Mutations at the interface of a nanobody and a tail assembly chaperone

The binder covers a mostly helical surface on a tail assembly chaperone from an unclassified Neferthenavirus. All structures are predicted, and every statement about binding rests on computation rather than measurement.

Target sequence: MSKNEIKPGTPATKLAGIRRVLDSRTLVTQGPDAGKHSGAGADTVVKVLDVLQEVITELTDQGPTAKIEYAKSELQGLLDSLDSHITQDEIYSAIKTIQEAL

Starting nanobody: QVQLQESGGGLEQPGGSLRLSCATSGVDVYIRSIGWYRQAPGKQRELVATFTNPFRKEYADFVEGRFTISRDNAKNTVYLQMNGLRPEDTAVYYCHANVISKYSDDVYDYWGQGTQVTVSS

Structure prediction before any mutation:
Amino acid sequence: MSKNEIKPGTPATKLAGIRRVLDSRTLVTQGPDAGKHSGAGADTVVKVLDVLQEVITELTDQGPTAKIEYAKSELQGLLDSLDSHITQDEIYSAIKTIQEAL
Amino acid sequence: QVQLQESGGGLEQPGGSLRLSCATSGVDVYIRSIGWYRQAPGKQRELVATFTNPFRKEYADFVEGRFTISRDNAKNTVYLQMNGLRPEDTAVYYCHANVISKYSDDVYDYWGQGTQVTVSS
Repeated sequence: MSKNEIKPGTPATKLAGIRRVLDSRTLVTQGPDAGKHSGAGADTVVKVLDVLQEVITELTDQGPTAKIEYAKSELQGLLDSLDSHITQDEIYSAIKTIQEAL
Repeated sequence: QVQLQESGGGLEQPGGSLRLSCATSGVDVYIRSIGWYRQAPGKQRELVATFTNPFRKEYADFVEGRFTISRDNAKNTVYLQMNGLRPEDTAVYYCHANVISKYSDDVYDYWGQGTQVTVSS
């Protein structure tokens, strides 16, 4: 199974899969980008964002809380910003914050 | 708890520039919004510019493109770059954060002490 696969299931299972994707980023050890993390490609980011949206929908249906509303707002802001010049590090930082709030 | 400390205010001439800084400190919260309000003598406090999330900025209409809000997450600092200053921009500028507790659904508002901006006519 690819380390970038997110298994279907409960919100908790999906969040654990997202956390695994975030943790699998590779530290670059050579060249001009040494000390930075290589990220997953754009396709993986889209899959993570789709799963986050699924989790937020499922949790909202079970009973919205202020933290779920916070995560929803943050995800929408991120989605609206994907056409701008935001960096991969900013995207992954936002995903991590959203995932941790859920 | 969250603490907000403003700096960078001062006296400028019309057309001049200032950069305000708001150093943030706090644990166990998520920031829902953070930005700048201002209050001139005898007036109500009004929004200037805010981040409504890490990526979306909102500006009051009177800003008219003259001010830019930005942030440096490594320094936990939010900035307001003020260009094209006018006498009507004279006010105390406050940093404001709306936050949610990491451990509950409690929402809090925090204000800094304010920094004076004066634009001479």

Numbering runs sequentially along each chain rather than by an antibody scheme. Each variant is built on, and compared with, the template, meaning the best design up to that point.

Phe55Trp enlarges a CDR2 residue that rests against target Gly77, Leu78, Ser81, Ile86, Glu90 and Ala94. Introducing it is predicted to leave binding essentially intact. Tryptophan keeps all these contacts except Glu90, while binder Ile100 loses target Tyr70. The larger ring appears to add nothing, and the template stays.

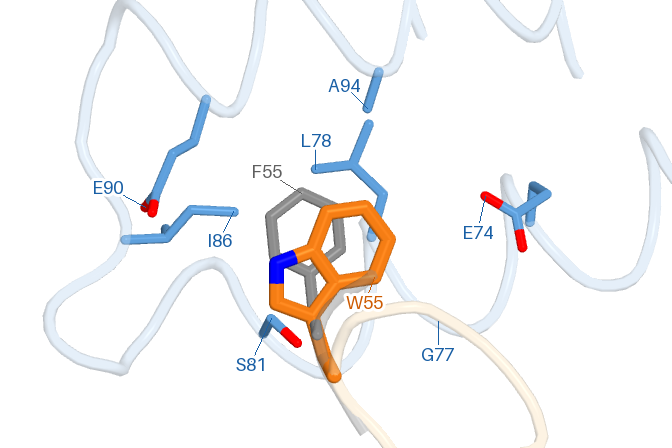
Phe55Trp beside target Leu78, Ile86 and Ala94, with the old side chain gray, the new one orange and target residues blue. These views use one predicted model apiece and draw its polar contacts as dashes; the discussion ignores those that don't recur across predictions.

Ser101Thr/Asp105Trp alters CDR3, where the Ser101 backbone hydrogen bonds to target Lys67. Asp105 contacts target Ala66 and holds Lys67 through a salt bridge and a hydrogen bond to its backbone. In this variant, the predicted interaction is weakened, and no reliable pose emerges. Removing the charge that pairs with Lys67 is a plausible cause, although the two mutations cannot be separated.

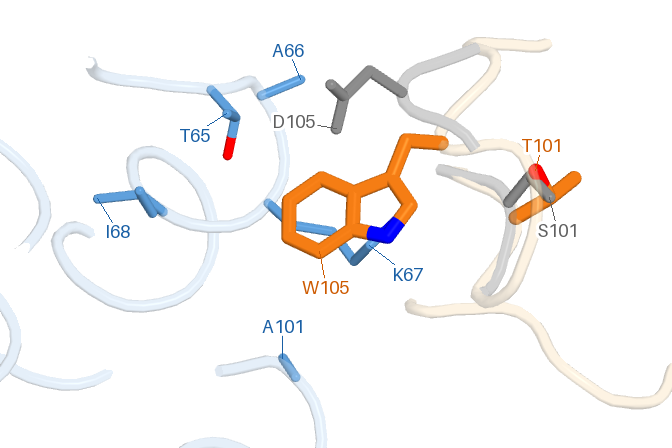
Ser101Thr/Asp105Trp laid onto the template's pose, near target Thr65, Ala66 and Lys67.

Phe55Ile/Tyr103Met replaces the ring lying on the target's Leu78 patch and a CDR3 tyrosine that only grazes target Lys67. After these mutations, the binder is expected to hold on more loosely than the template does. Its placement is uncertain. A branched isoleucine may cover the patch less well than a flat ring, but Met103 could also contribute.

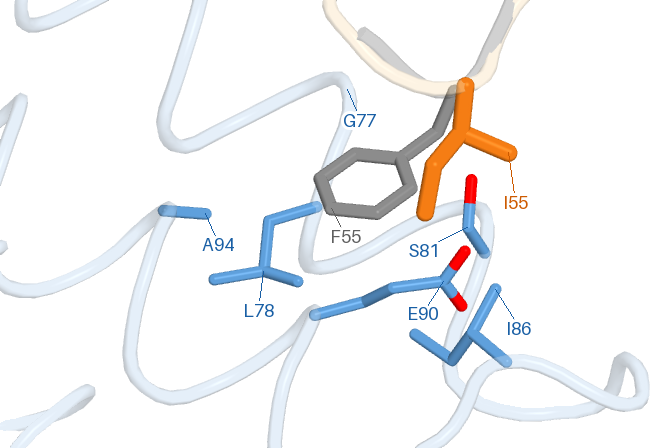
Phe55Ile laid onto the template's pose, with target Gly77, Leu78, Ile86 and Ala94.

Ile100Val/Tyr103Ile shortens a CDR3 side chain that contacts target Ala66, Lys67 and Tyr70, and again replaces the peripheral tyrosine. This variant is predicted to bind more tightly and becomes the template. Val100 keeps Ala66 and Tyr70, and Ile103 remains marginal. Binder Asp105 gains packing against target Thr65 and Lys67, while binder Ser104 loses its backbone hydrogen bond to Lys67. The smaller residues may let the loop settle better, though neither can be credited alone.

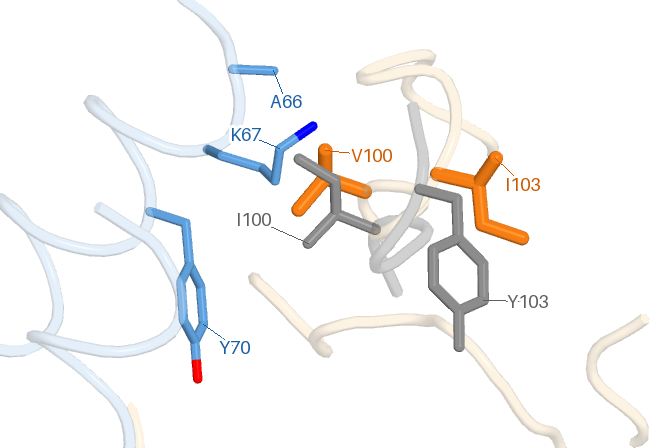
Ile100Val/Tyr103Ile with target Ala66, Lys67 and Tyr70.

Tyr30Asp/Val100Asn changes both a CDR1 ring that spans target Tyr70, Thr97 and Ala101 and the valine lying on Ala66 and Tyr70. The variant's predicted binding falls far short of the template's, with no dependable pose. Both mutations put small polar groups against a largely nonpolar surface, which probably sacrifices packing around target Tyr70.

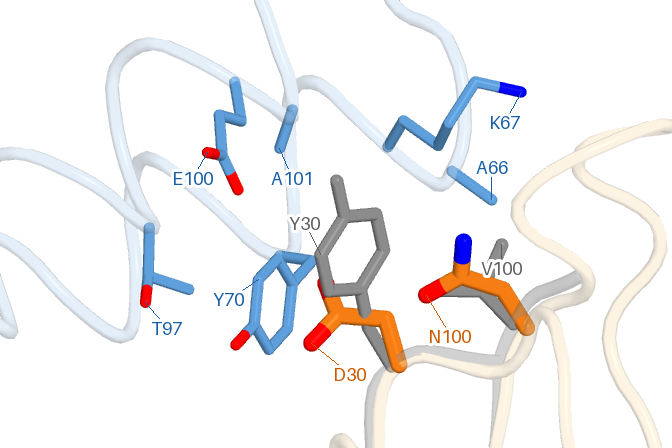
Tyr30Asp/Val100Asn laid onto the template's pose, near target Ala66, Tyr70, Thr97 and Ala101.

Phe55Trp/Ser101Asn alters the ring on target Gly77, Leu78, Ser81, Ile86 and Ala94, along with a serine that now only brushes target Lys67. With the binder modified in this way, its computed affinity falls sharply. The complex is too uncertain to show which mutation is responsible.

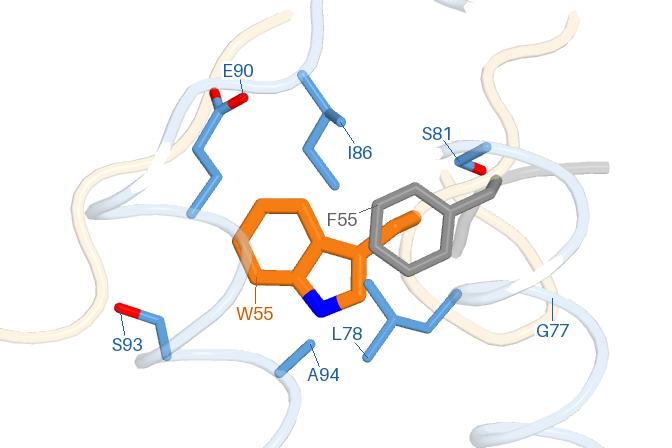
Phe55Trp with target Leu78, Ser81, Ile86 and Ala94.

Phe55Trp is next made alone, replacing the same ring on the Leu78 patch. Introducing it is predicted to lower binding greatly, again without a trustworthy pose. Tryptophan is therefore enough to account for the preceding loss, despite being tolerated in the starting design. The contacts do not explain this difference, but it shows that a neutral result need not transfer between templates.

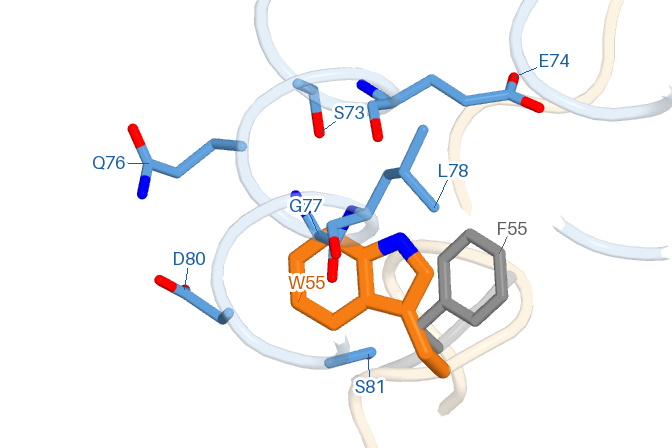
Phe55Trp laid onto the template's pose, near target Glu74, Gly77, Leu78 and Ser81.

Phe55Leu puts an aliphatic side chain in place of the ring that covers target Gly77, Leu78 and their neighbours. In this variant, the modelled interaction is greatly weakened, and the binder cannot be placed with confidence. Hydrophobicity alone seems insufficient. Glycine leaves a helix face open, and a flat phenyl ring may fit over it particularly well.

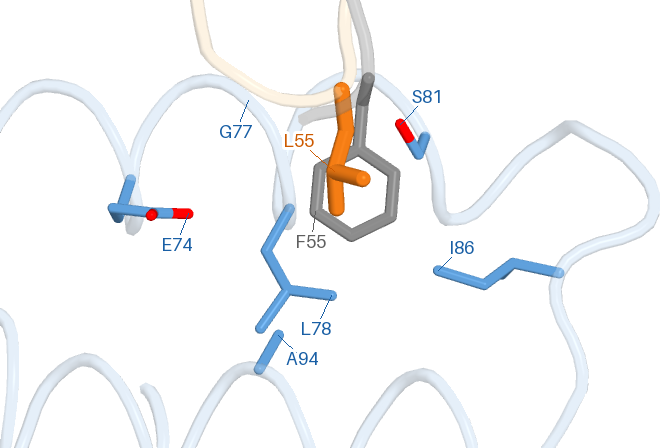
Phe55Leu with target Gly77, Leu78, Ile86 and Ala94.

Thr52Pro changes a CDR2 residue in only faint contact with target Ser73. After this mutation, the binder is predicted to grip more loosely than the template. Pro52 is just as peripheral, so the contacts offer no explanation. Proline restricts the backbone and removes an amide hydrogen, which may disturb the loop carrying Phe55.

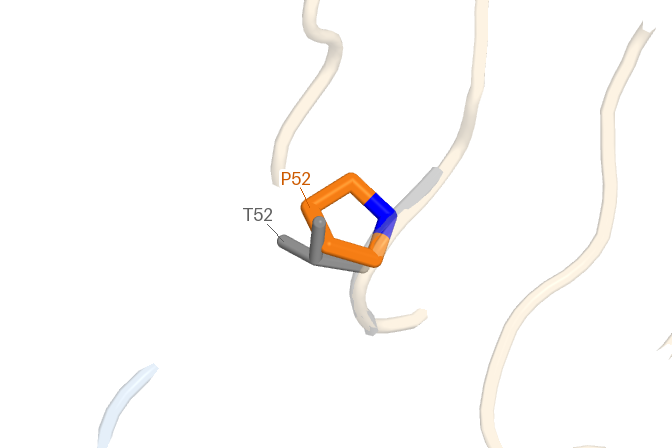
Thr52Pro, with no target residue close enough to be drawn.

Pro54Arg replaces a CDR2 residue that sits against target Glu74. The prediction is for much tighter binding, and this variant becomes the template. The Arg54 backbone hydrogen bonds to Glu74, while its side chain hydrogen bonds to target Ser93 and Thr97 and lies against Ala94. Binder Asn53 gains packing on target Ser73 and Glu74, and Val100 gains target Lys67. The benefit probably comes from both a backbone amide hydrogen, which proline lacks, and a side chain long enough to reach hydroxyl groups on the neighbouring helix.

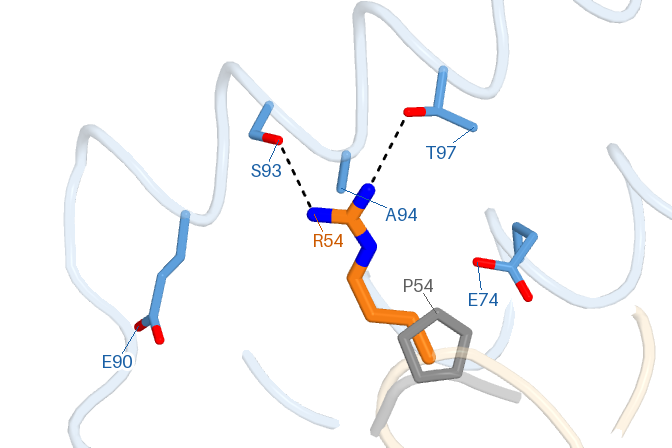
Pro54Arg with target Glu74, Ser93, Ala94 and Thr97.

Ser101Gly removes a side chain from a position that scarcely reaches target Lys67. The variant's computed binding parallels that of the template, which is retained. Gly101 stays marginal, and binder Lys102 loses its backbone hydrogen bond to Lys67. Neither that bond nor the serine side chain appears essential.

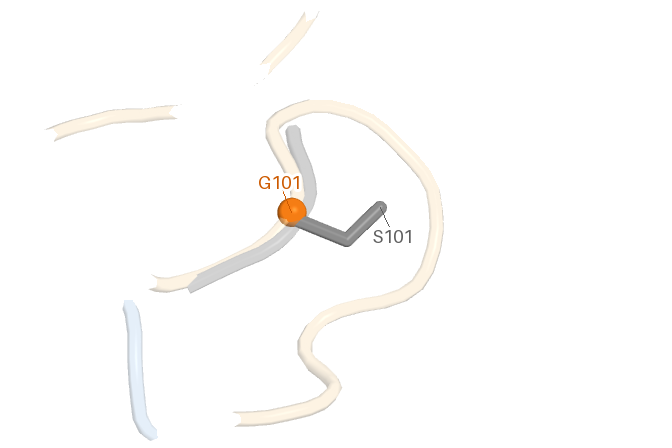
Ser101Gly, with no target residue near enough to appear.

Phe55Tyr/Lys102Gly adds a hydroxyl to the ring on the Leu78 patch and strips the side chain from a residue whose backbone bonds to target Lys67. With these changes, predicted affinity falls. Gly102 keeps the backbone bond, but Tyr55 loses target Ala94. Binder Arg54 also loses its bond to target Ser93, and Asn53 its packing on Ser73, although Tyr30 gains a bond to the target's Glu100 backbone. The losses cluster in CDR2, suggesting that the hydroxyl fits poorly, but a more flexible CDR3 may share the blame.

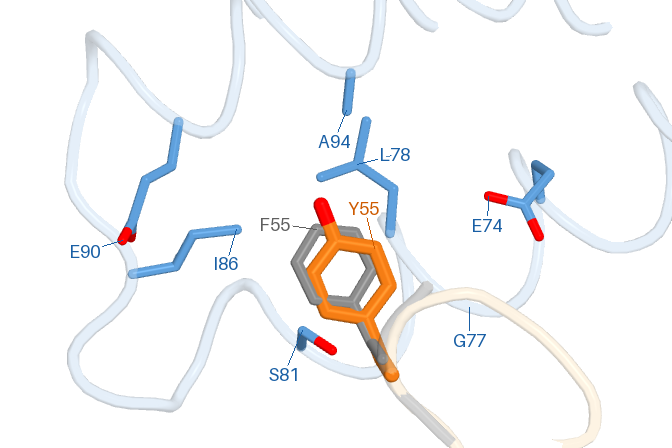
Phe55Tyr with target Leu78, Ser81, Ile86 and Ala94.

Asp105Thr replaces a carboxylate-bearing residue that packs against target Thr65 and Ala66, hydrogen bonds to the Ala66 and Lys67 backbone, and forms a salt bridge with Lys67. Introducing it is expected to lower binding. Thr105 merely packs against Lys67, and binder Tyr30 and Val100 both lose contact with that lysine. A neutral hydroxyl apparently cannot replace a group that supplies both charge and several hydrogen bond acceptors.

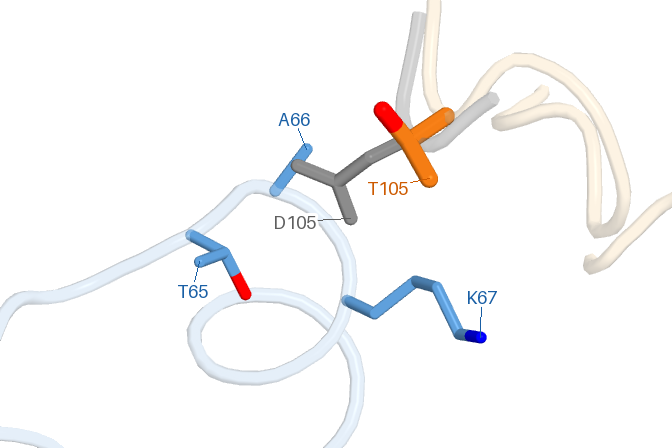
Asp105Thr with target Thr65, Ala66 and Lys67.

Asp105Tyr exchanges the same partner of target Lys67 for an aromatic ring. In this variant, the predicted interaction is much weaker. Tyr105 packs against target Ala66, Lys67, Tyr70 and Ala101, but the polar bonds disappear and the binder shifts. Binder Tyr30 loses Lys67 and Ala101, and Asn53 loses its bond to the target's Ser73 backbone, while Arg56 gains one to the Asp80 backbone. The ring seems to compete for the surface that Tyr30 occupies.

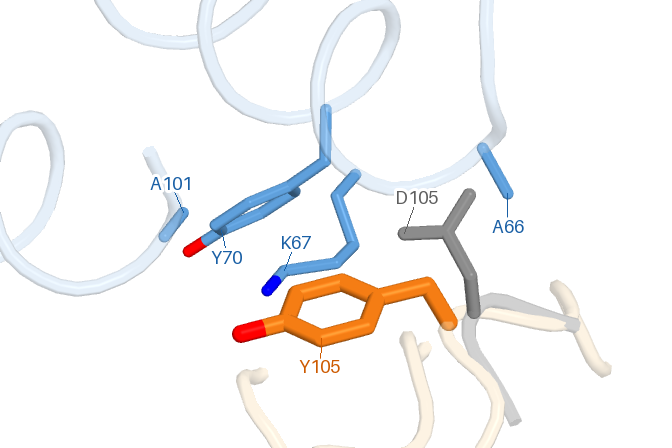
Asp105Tyr with target Ala66, Lys67, Tyr70 and Ala101, and the template laid onto the new pose.

Tyr30Ser/Val100Ile alters two residues that share target Lys67 and Tyr70. Tyr30 also covers target Thr97 and Ala101 and bonds to the Ala101 backbone, while Val100 touches Ala66. After both mutations, the modelled binder holds on far more loosely than the template. Ser30 retains only Tyr70, which Ile100 no longer contacts. Binder Asp105 loses its salt bridge and Asn53 its packing on target Ser73, although Arg54 gains packing on Ser93. Losing the broad ring is a likely cause, but it is not tested alone.

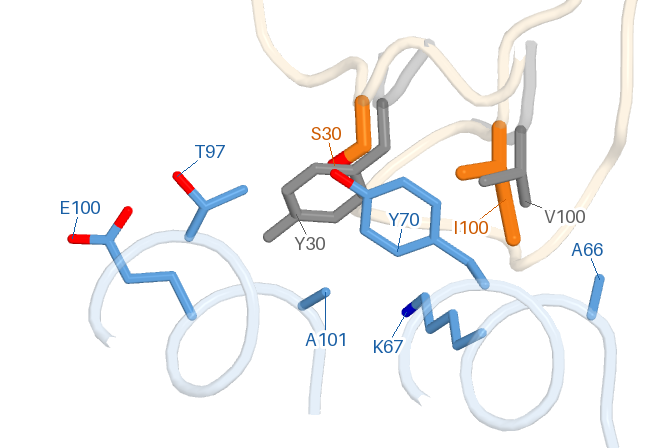
Tyr30Ser/Val100Ile with target Lys67, Tyr70, Thr97 and Ala101.

Val100Ile/Asp105Thr changes the valine on target Ala66, Lys67 and Tyr70 together with the aspartate paired to Lys67. The variant's predicted binding underperforms the template's. Ile100 again misses Tyr70, Thr105 only packs against Lys67, and binder Tyr30 and Lys102 lose their contacts with that lysine. The decline resembles that of Asp105Thr alone, so isoleucine offers no rescue and has no clear cost of its own.

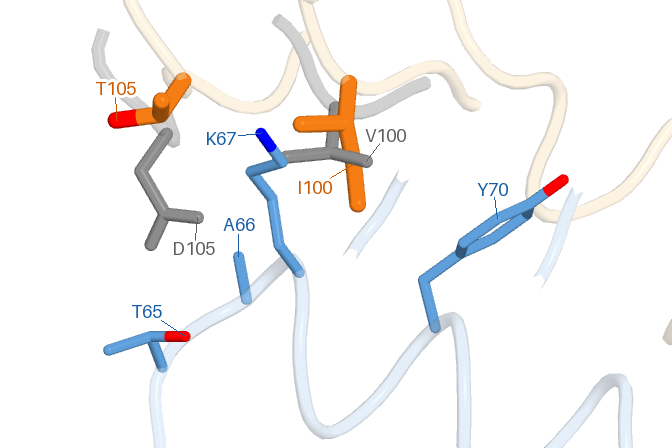
Val100Ile/Asp105Thr with target Thr65, Ala66, Lys67 and Tyr70.

The best design overall carries Pro54Arg/Ile100Val/Tyr103Ile. It is predicted to bind far better than the starting nanobody, with moderate confidence in the modelled interface.

Final nanobody: QVQLQESGGGLEQPGGSLRLSCATSGVDVYIRSIGWYRQAPGKQRELVATFTNRFRKEYADFVEGRFTISRDNAKNTVYLQMNGLRPEDTAVYYCHANVVSKISDDVYDYWGQGTQVTVSS

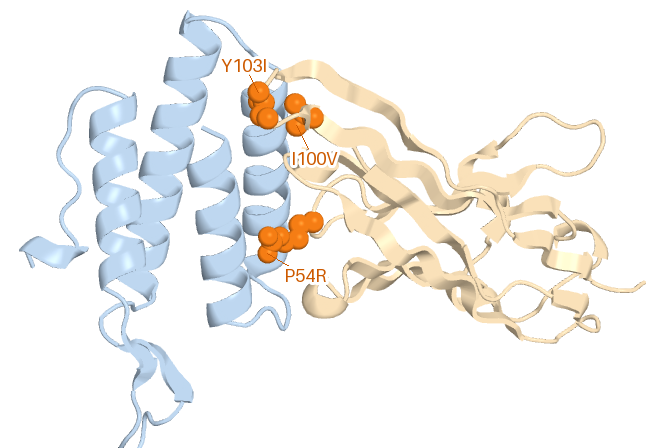
The final complex, with the target pale blue, the binder pale orange and the side chains of Pro54Arg/Ile100Val/Tyr103Ile as orange spheres.

The predictions favor a binder that combines close-fitting nonpolar side chains with two polar anchors. In CDR2, they favor arginine at position 54, reaching target Ser93 and Thr97, and phenylalanine at 55, covering target Gly77, Leu78 and Ile86. In CDR3, they favor aspartate at 105, engaging both the charge and the backbone of target Lys67. Tyrosine at 30 and a compact hydrophobic residue at 100 appear to suit the surface around target Tyr70, although that evidence comes from paired mutations. Binder position 101 tolerates glycine, and 103 makes little direct contact. The changes to avoid are proline at 52 or 54, larger or aliphatic replacements for Phe55, neutral residues at 105, and probably small polar residues at 30 and 100.